# Side-chain replacements in a minibinder against a phage baseplate plug protein

The target is a phage baseplate plug family protein from Telmatospirillum sp. J64-1, or possibly one domain of it. Its binding site spans the N-terminal segment and neighbouring strands and loops, and mixes aromatic, aliphatic and charged side chains.

Target sequence: MSFYDIPLSGLPESFTIRLGGQDYRLTLRWCDAPEGGWLLDLAEAEGATLAAGLPLLPGVDLLAGHAHLGVGGKLWCHSPGGLPPGPGDLGTSAQLIFETDDEEDMP

Starting minibinder, 93 residues: RQNRPFKEFKVKKSDLDKNLSLEDQFKVAAKKVLKEEGISVSDDFEFYTYSKDGDRTVAFARVKDDNDDGYYNVIFSMKGDDDPVSVFFSENN

A model of the two together, with the target as the first chain:
């Protein structure tokens, strides 16, 4: 297995990226509510939603409970102090990291 | 958008002092592999929450580069007590 950094703009954004040999659309959005924070939506490159509203919680696989999607890896949030990233933290102090399942991974 | 890979290194458990805490063993492993890459880092590792994934421990840390204001992101992974420690690093600048 290997680890890959997913570059982020630090702003709400949507982009296509290859994870585990397939292209996906990732959308990062900020939910300004009491139980809010950064949320991740995962979609097929063609636009079909696969999972929505995944909170960026450090120390856990963000795709846990979504193994049926067959993404081919784990998705981690790396954030200072082990706390959910604040509104200005993405792409600076906080990172999104992809971990592959297999020795011979595709980014 | 393109992913950016972490560099992976393995450190044998026999090369680590078992009397140290796990965190201190990770620090020694990271400093060893970074030094072999010509990178000098401080002793001030900021460890984040440890995560269990079955019998595997995954730990995330950040450490300051001695030679500039940058940081290295360091990831540790090990399975059980007998497996080598995998150390992954990437510059956070």
């Amino acid at each position: 297995m290997s680890f890959y950094d997913i570059p982020l703009s630090g702003l709400p954004e949507s982009f296509t990226i290859r994870l585990g040999g397939q292209d996906y659309r990732l959308t990062l959005r900020w939910c300004d509510a009491p139980e809010g924070g950064w949320l991740l939506d995962l979609a097929e490159a063609e636009g079909a939603t696969l999972a929505a509203g995944l909170p960026l919680l450090p120390g856990v696989d963000l795709l846990a409970g979504h193994a049926h999607l067959g993404v081919g890896g784990k998705l981690w949030c790396h954030s200072p102090g082990g706390l959910p990233p604040g509104p200005g933290d993405l792409g600076t102090s906080a990172q999104l990291i992809f971990e592959t399942d297999d020795e011979e991974d595709m980014p | 958008r393109q992913n950016r890979p972490f560099k992976e290194f393995k450190v044998k458990k026999s090369d680590l002092d078992k009397n140290l805490s796990l965190e201190d063993q990770f620090k020694v492993a990271a400093k060893k592999v970074l030094k072999e890459e010509g990178i000098s880092v401080s002793d001030d590792f900021e460890f984040y929450t440890y995560s269990k994934d079955g019998d595997r421990t995954v730990a995330f840390a950040r450490v300051k580069d001695d030679n500039d204001d940058g940081y290295y992101n360091v990831i540790f992974s090990m399975k059980g007590d007998d497996d080598p420690v995998s150390v992954f690093f990437s510059e956070n600048n």

In the starting design, the binder's N-terminal loop runs along target residues F3 to P7, while its strands face target M1, F3, K74, W76, H78 and I97. All structures and binding outcomes here are computed, and none has been checked by experiment. Each mutant is made from the running best and compared with it, and its replacements, always in the binder, are carried forward only where stated.

Mutant 1. D53S+F88L is predicted to destabilize the complex. Binder D53 forms a salt bridge with target K74, whereas serine holds no lasting contact. Binder F88 rests against target M1 and F3, and the smaller leucine reaches only F3, although binder R56 now meets M1. Either loss could account for the result.

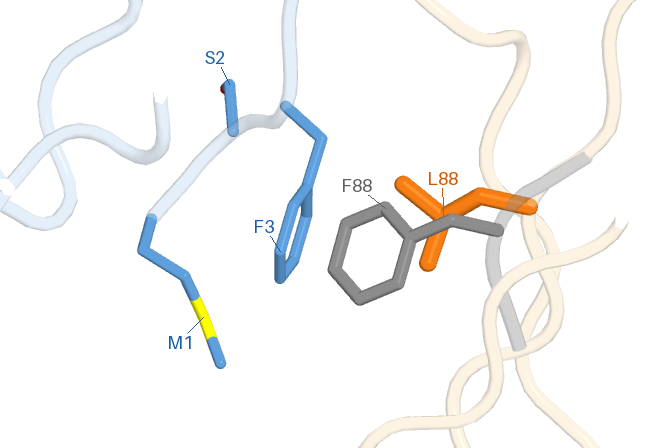
F88L beside target M1, S2 and F3, with the old side chain in gray, the new one in orange and target residues in blue. Only one of the repeated predictions is pictured each time, with dashes for its possible hydrogen bonds; a bond that most other predictions lack is treated as absent in the text.

Mutant 2. N3S is predicted to bind more tightly and becomes the running best. In the binder's N-terminal loop, N3 lies against target Y4 and I17 and hydrogen-bonds to the backbone of target R18. Serine keeps only the Y4 contact, so the contacts do not explain the gain. Asparagine may simply be a poor fit beside these largely nonpolar side chains.

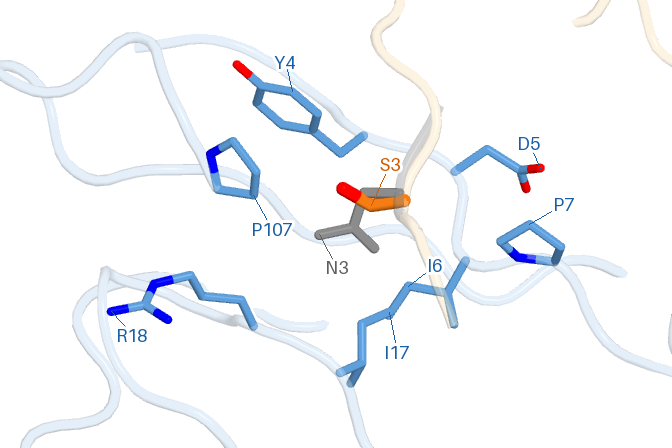
N3S among target Y4, I6, I17 and R18.

Mutant 3. Q2M leaves predicted binding about the same. Glutamine and methionine both merely graze target P7 and I17 from this loop position. The side chain seems too peripheral for added hydrophobicity to matter.

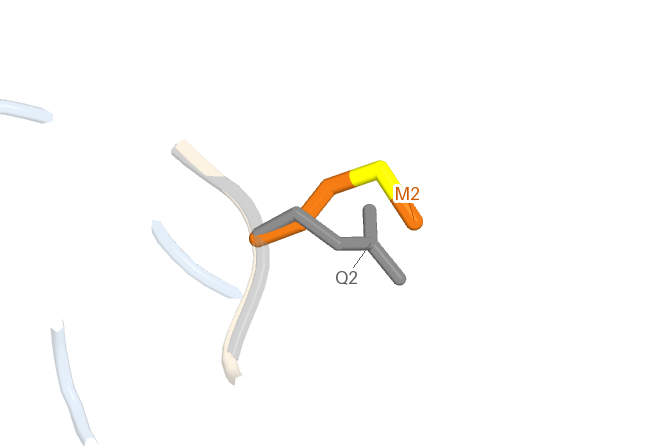
Q2M, with no target residue near enough to be drawn.

Mutant 4. With R1E+R62L, predicted binding is much weaker. Binder R1 lies across target P7 and F15, hydrogen-bonds to the backbone at P7 and T16, and pairs with E13. Glutamate retains the F15 contact but brings a negative charge close to target E13. On the binder's third strand, R62L gives up only a glancing contact with target S93. Repulsion at position 1 is a plausible cause, though it is not tested alone.

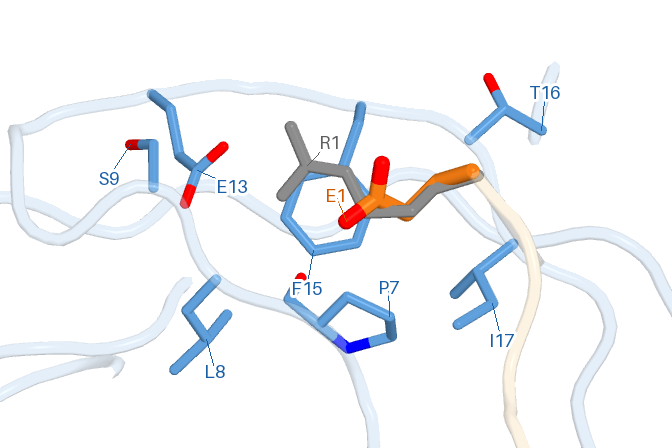
R1E near target P7, E13, F15 and T16.

Mutant 5. D53K is predicted to bind more weakly. Reversing this charge on the binder's second strand removes the salt bridge to target K74. The nearby bridge from binder R56 to target E99 also disappears, as does the hydrogen bond from binder S51 to the backbone of target G59. An acid at position 53 probably helps balance a region where target K74 and binder R56 already bring positive charges together.

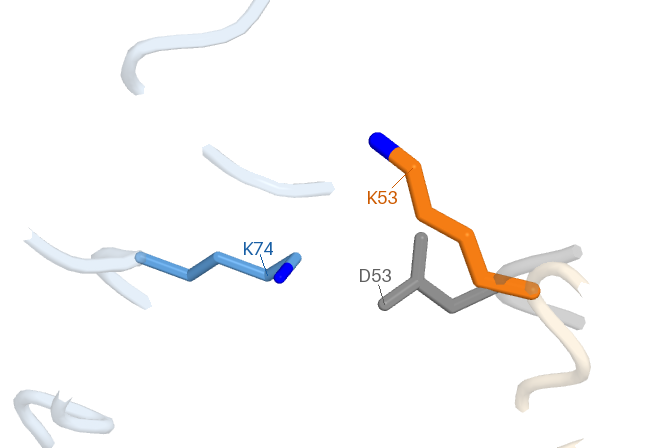
D53K opposite target K74.

Mutant 6. S86M makes no appreciable difference to predicted stability. Serine, on the binder's fifth strand, has no persistent partner, and methionine only brushes target M1. The hydrogen bond from binder N92 to the backbone of target T92 is lost, as it is in mutant 3, which suggests that this bond contributes little.

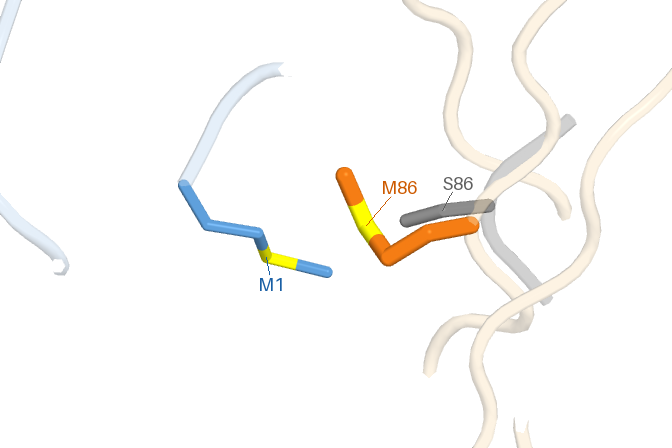
S86M next to target M1.

Mutant 7. I75A is predicted to bind about as tightly as the running best. Isoleucine on the binder's fourth strand touches target F3 and I97, while alanine touches only F3. Binder V58 and F60 now also meet F3, and these neighbours may make up for the shorter side chain.

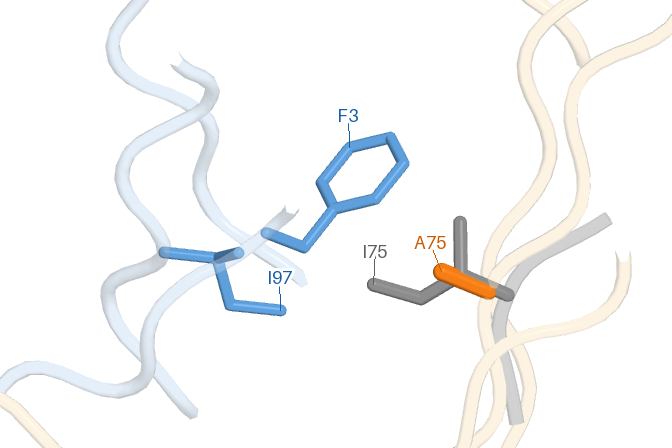
I75A facing target F3 and I97.

Mutant 8. F88Q is predicted to destabilize the complex. The binder's phenyl ring covers target M1, S2 and F3. Glutamine stays against F3 and hydrogen-bonds to the backbone of M1 and F3, while binder S51 loses its bond to target G59. The new polar contacts apparently cannot stand in for a broad aromatic surface, and this single replacement makes it more plausible that F88L contributes to the result of mutant 1.

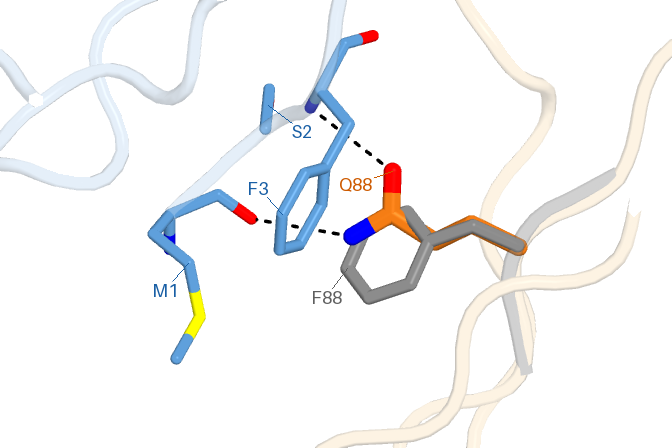
F88Q alongside target M1, S2 and F3.

Mutant 9. For F60A+R62H, predicted binding is weaker. Both positions lie on the binder's third strand. F60 sits against the rings of target W76 and H78, whereas alanine scarcely reaches H78. Histidine at 62 trades a faint contact with target S93 for packing against S79 and P80. Removing the phenyl ring is the likelier cost, although the two effects are not separated.

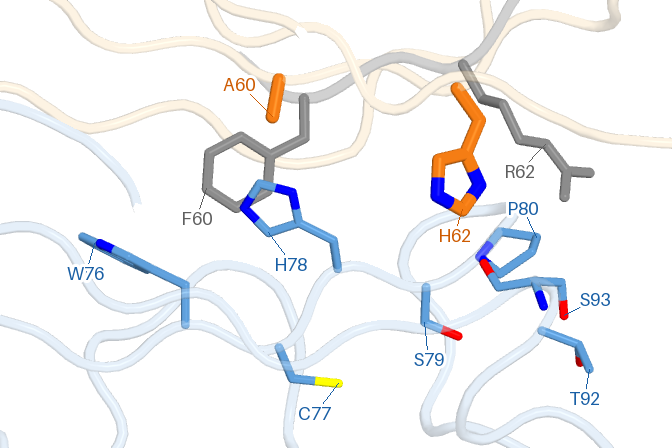
F60A and R62H with target W76, H78, S79, P80 and S93.

Mutant 10. R1H+S3D+R4A is predicted to bind far more weakly. Histidine keeps none of the contacts of binder R1. Alanine loses the salt bridge and backbone hydrogen bond that binder R4 makes with target D5, and the new aspartate at position 3 sits near that same acid. The loop thus offers D5 a like charge in place of an opposite one, which probably loosens it, but no one replacement can be singled out.

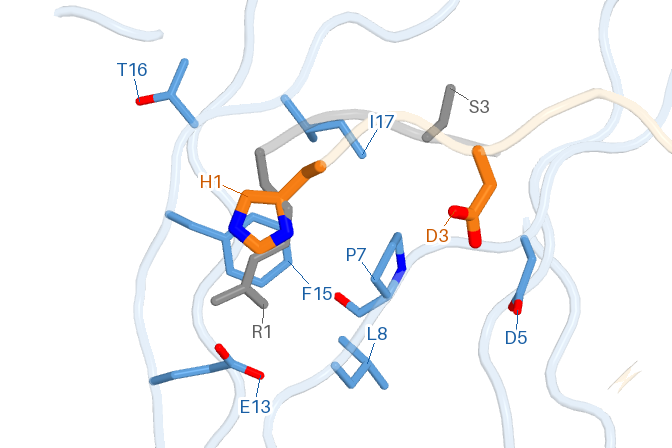
R1H and S3D near target D5, P7, E13 and F15.

Mutant 11. Q2W+P5F+S51N is predicted to destabilize the complex greatly. In the binder's loop, tryptophan hardly meets the target, and phenylalanine lies against target Y4 as proline does. On the second strand, asparagine touches target G59 and W76 but lacks serine's hydrogen bond to the G59 backbone, and binder T49 loses contact with G59. These modest changes do not readily explain so large an effect, though the added bulk may be hard to accommodate.

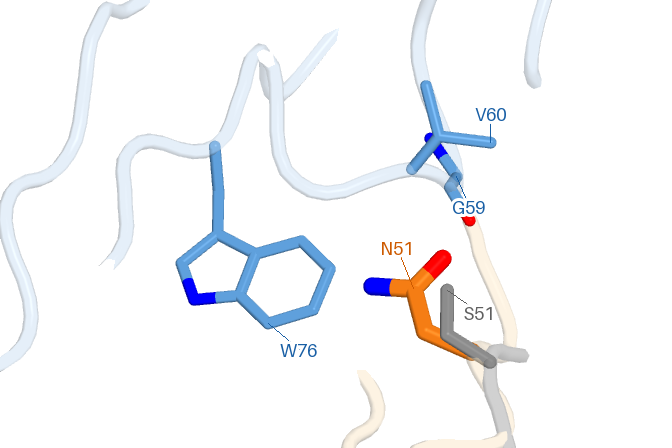
S51N beside target G59, V60 and W76.

Mutant 12. T49M+D53F gives weaker predicted binding. Both new side chains on the binder's second strand lean on target W76, while binder S51 loses touch with it. Position 49 gives up target P58, and position 53 gives up the salt bridge to target K74. In line with mutants 1 and 5, the missing acid may outweigh the extra nonpolar contact, though T49M could also contribute.

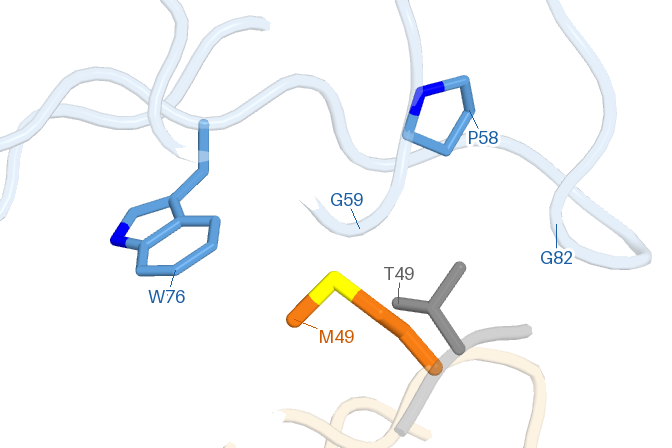
T49M with target P58, G59, W76 and G82.

Mutant 13. F6L+F88I is predicted to bind more weakly. Leucine at binder loop position 6 preserves the backbone hydrogen bond to target F3 and the contacts along F3 to D5, but falls short of target I97. Isoleucine at 88 keeps target F3 and loses M1 and S2. The earlier replacements of F88 point to that position as a likely cause, leaving the share of F6L uncertain.

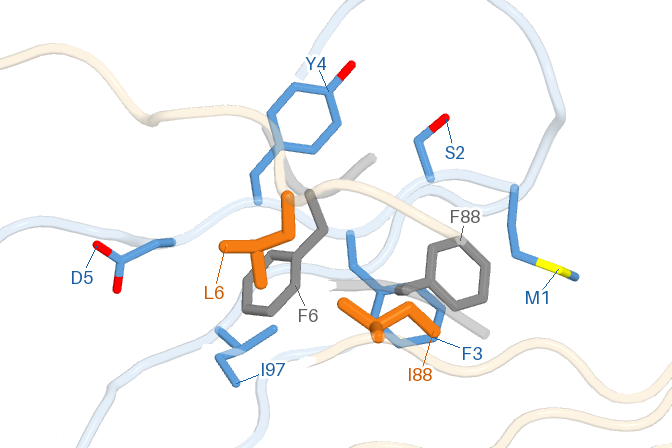
F6L and F88I around target M1 to D5 and I97.

Mutant 14. R1S+P5K+Y48D is predicted to stabilize the complex, and all three replacements are carried forward. Tyrosine on the binder's second strand rests on target H78, S79 and P80. Aspartate keeps these contacts and hydrogen-bonds to H78 and the backbone of G81, while its own backbone bonds to that of target G82. A small carboxylate suits the accessible backbone of a glycine-rich loop, so Y48D may drive the gain, although it is not isolated. Lysine at 5 still meets target Y4, and serine at 1 retains only target P7. The contacts of binder R1 are therefore dispensable here, and their loss alone may not explain mutants 4 and 10.

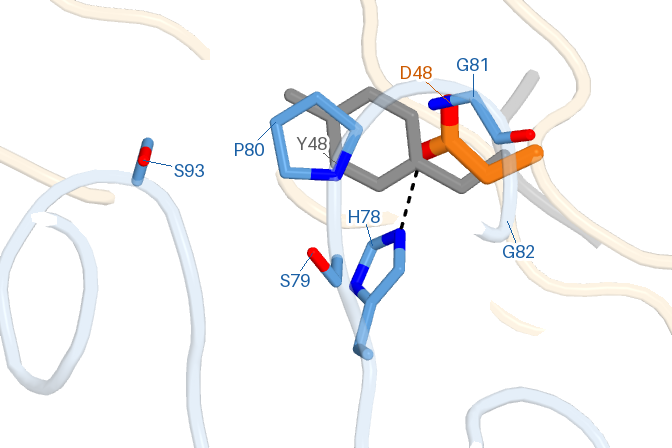
Y48D beside target H78, S79, P80, G81 and G82.

Mutant 15. With S3N+I75V+F88V, predicted binding is far weaker. Asparagine regains its original contacts with target Y4, I17 and R18, an arrangement that fares worse than serine in mutant 2. Both valines touch target F3, but position 75 loses target I97 and position 88 loses target M1. Binder D48 also loses its bonds to target G81 and G82. Shrinking two nonpolar side chains together may shift how the binder's strands sit, adding to any cost at position 3.

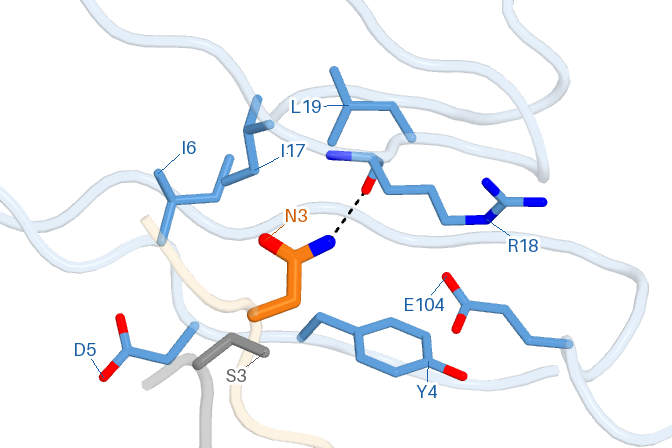
S3N among target Y4, I6, I17, R18 and L19.

Mutant 16. S3L+S90R is predicted to bind more tightly and becomes the running best. Binder S3 at this stage only hydrogen-bonds to the backbone of target P107, whereas leucine nestles among target Y4, I6, I17, L19 and P107. The adjacent binder R4 also gains packing against target D5 and P7. Arginine at 90, on the fifth strand, only skims D5. Filling a hydrophobic pocket with leucine is the likelier source of the gain, though R90 may help.

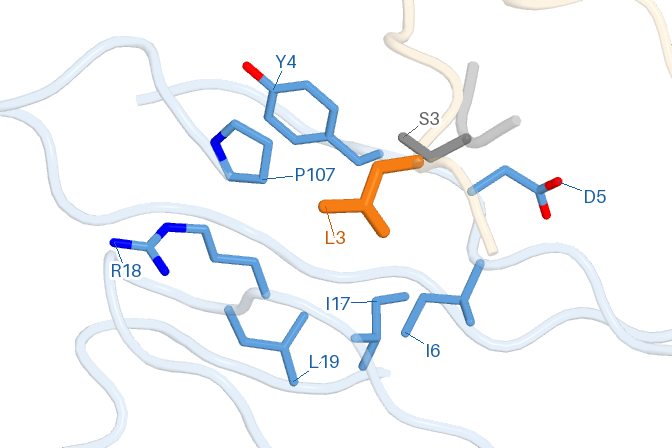
S3L among target Y4, I6, I17, L19 and P107.

Mutant 17. F6Y leaves predicted binding essentially unchanged. Tyrosine keeps the backbone bond to target F3 and adds a hydrogen bond to target D5, but no longer touches target I97. The salt bridge with D5 passes from binder R4 to binder R90. These gains and losses appear to cancel.

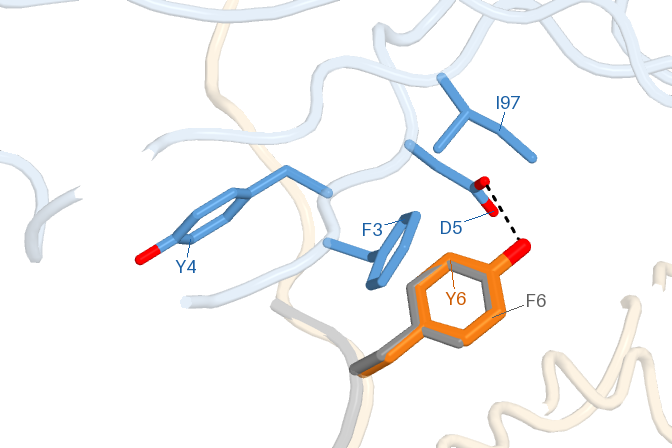
F6Y next to target F3, Y4, D5 and I97.

Mutant 18. R4Q+R56L+F88L is predicted to destabilize the complex severely. Glutamine in the binder's loop keeps the backbone bond to target D5 but cannot form the salt bridge. Leucine at 56, on the third strand, exchanges the bridge to target E99 for contact with target M1, which position 88 no longer reaches. Binder D48 also loses its bonds to target G81 and G82. The large effect probably reflects losses in several parts of the interface at once.

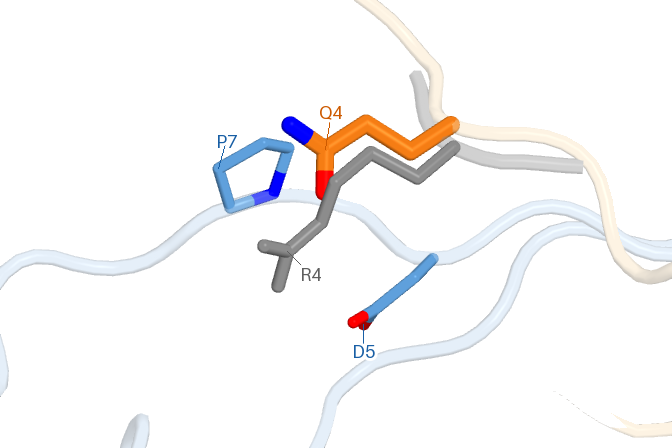
R4Q beside target D5 and P7.

The best design overall is mutant 16, which differs from the start by R1S+S3L+P5K+Y48D+S90R. Its predicted binding is far stronger than that of the starting design, and its interface is modelled with confidence.

Final sequence: SQLRKFKEFKVKKSDLDKNLSLEDQFKVAAKKVLKEEGISVSDDFEFDTYSKDGDRTVAFARVKDDNDDGYYNVIFSMKGDDDPVSVFFRENN

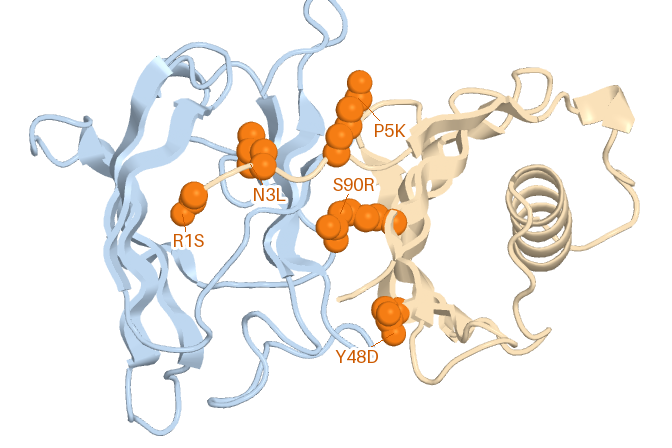
The whole final complex, with the target in pale blue, the binder in pale orange and side chains that differ from the start as orange spheres.

The predictions favor a binder whose N-terminal loop pairs with the target's first strand, through backbone hydrogen bonds from binder positions 4 and 6 to target D5 and F3. The preferred loop has leucine at 3 for the pocket formed by target Y4, I6, I17 and L19, arginine at 4 opposite target D5, and either phenylalanine or tyrosine at 6.

On the binder's strands, the predictions favor phenylalanine at 88 over target M1 and F3, and at 60 against target W76 and H78. Around these rings they favor aspartate at 48 for target H78 and the glycine loop beyond it, serine at 51 for the backbone of target G59, aspartate at 53 for target K74, and arginine at 56 for target E99. Single replacements support the choices at 53 and 88, while those at 4, 48, 51, 56 and 60, and leucine at 3, are inferred from combined ones. Binder positions 2, 75 and 86 tolerate the single replacements tried, without predicted benefit.

The changes to avoid, on these predictions, are placing acids near target D5 or E13, giving up the charge pairs with target D5, K74 and E99, and exchanging binder F60 or F88 for smaller or polar side chains, even where new hydrogen bonds form.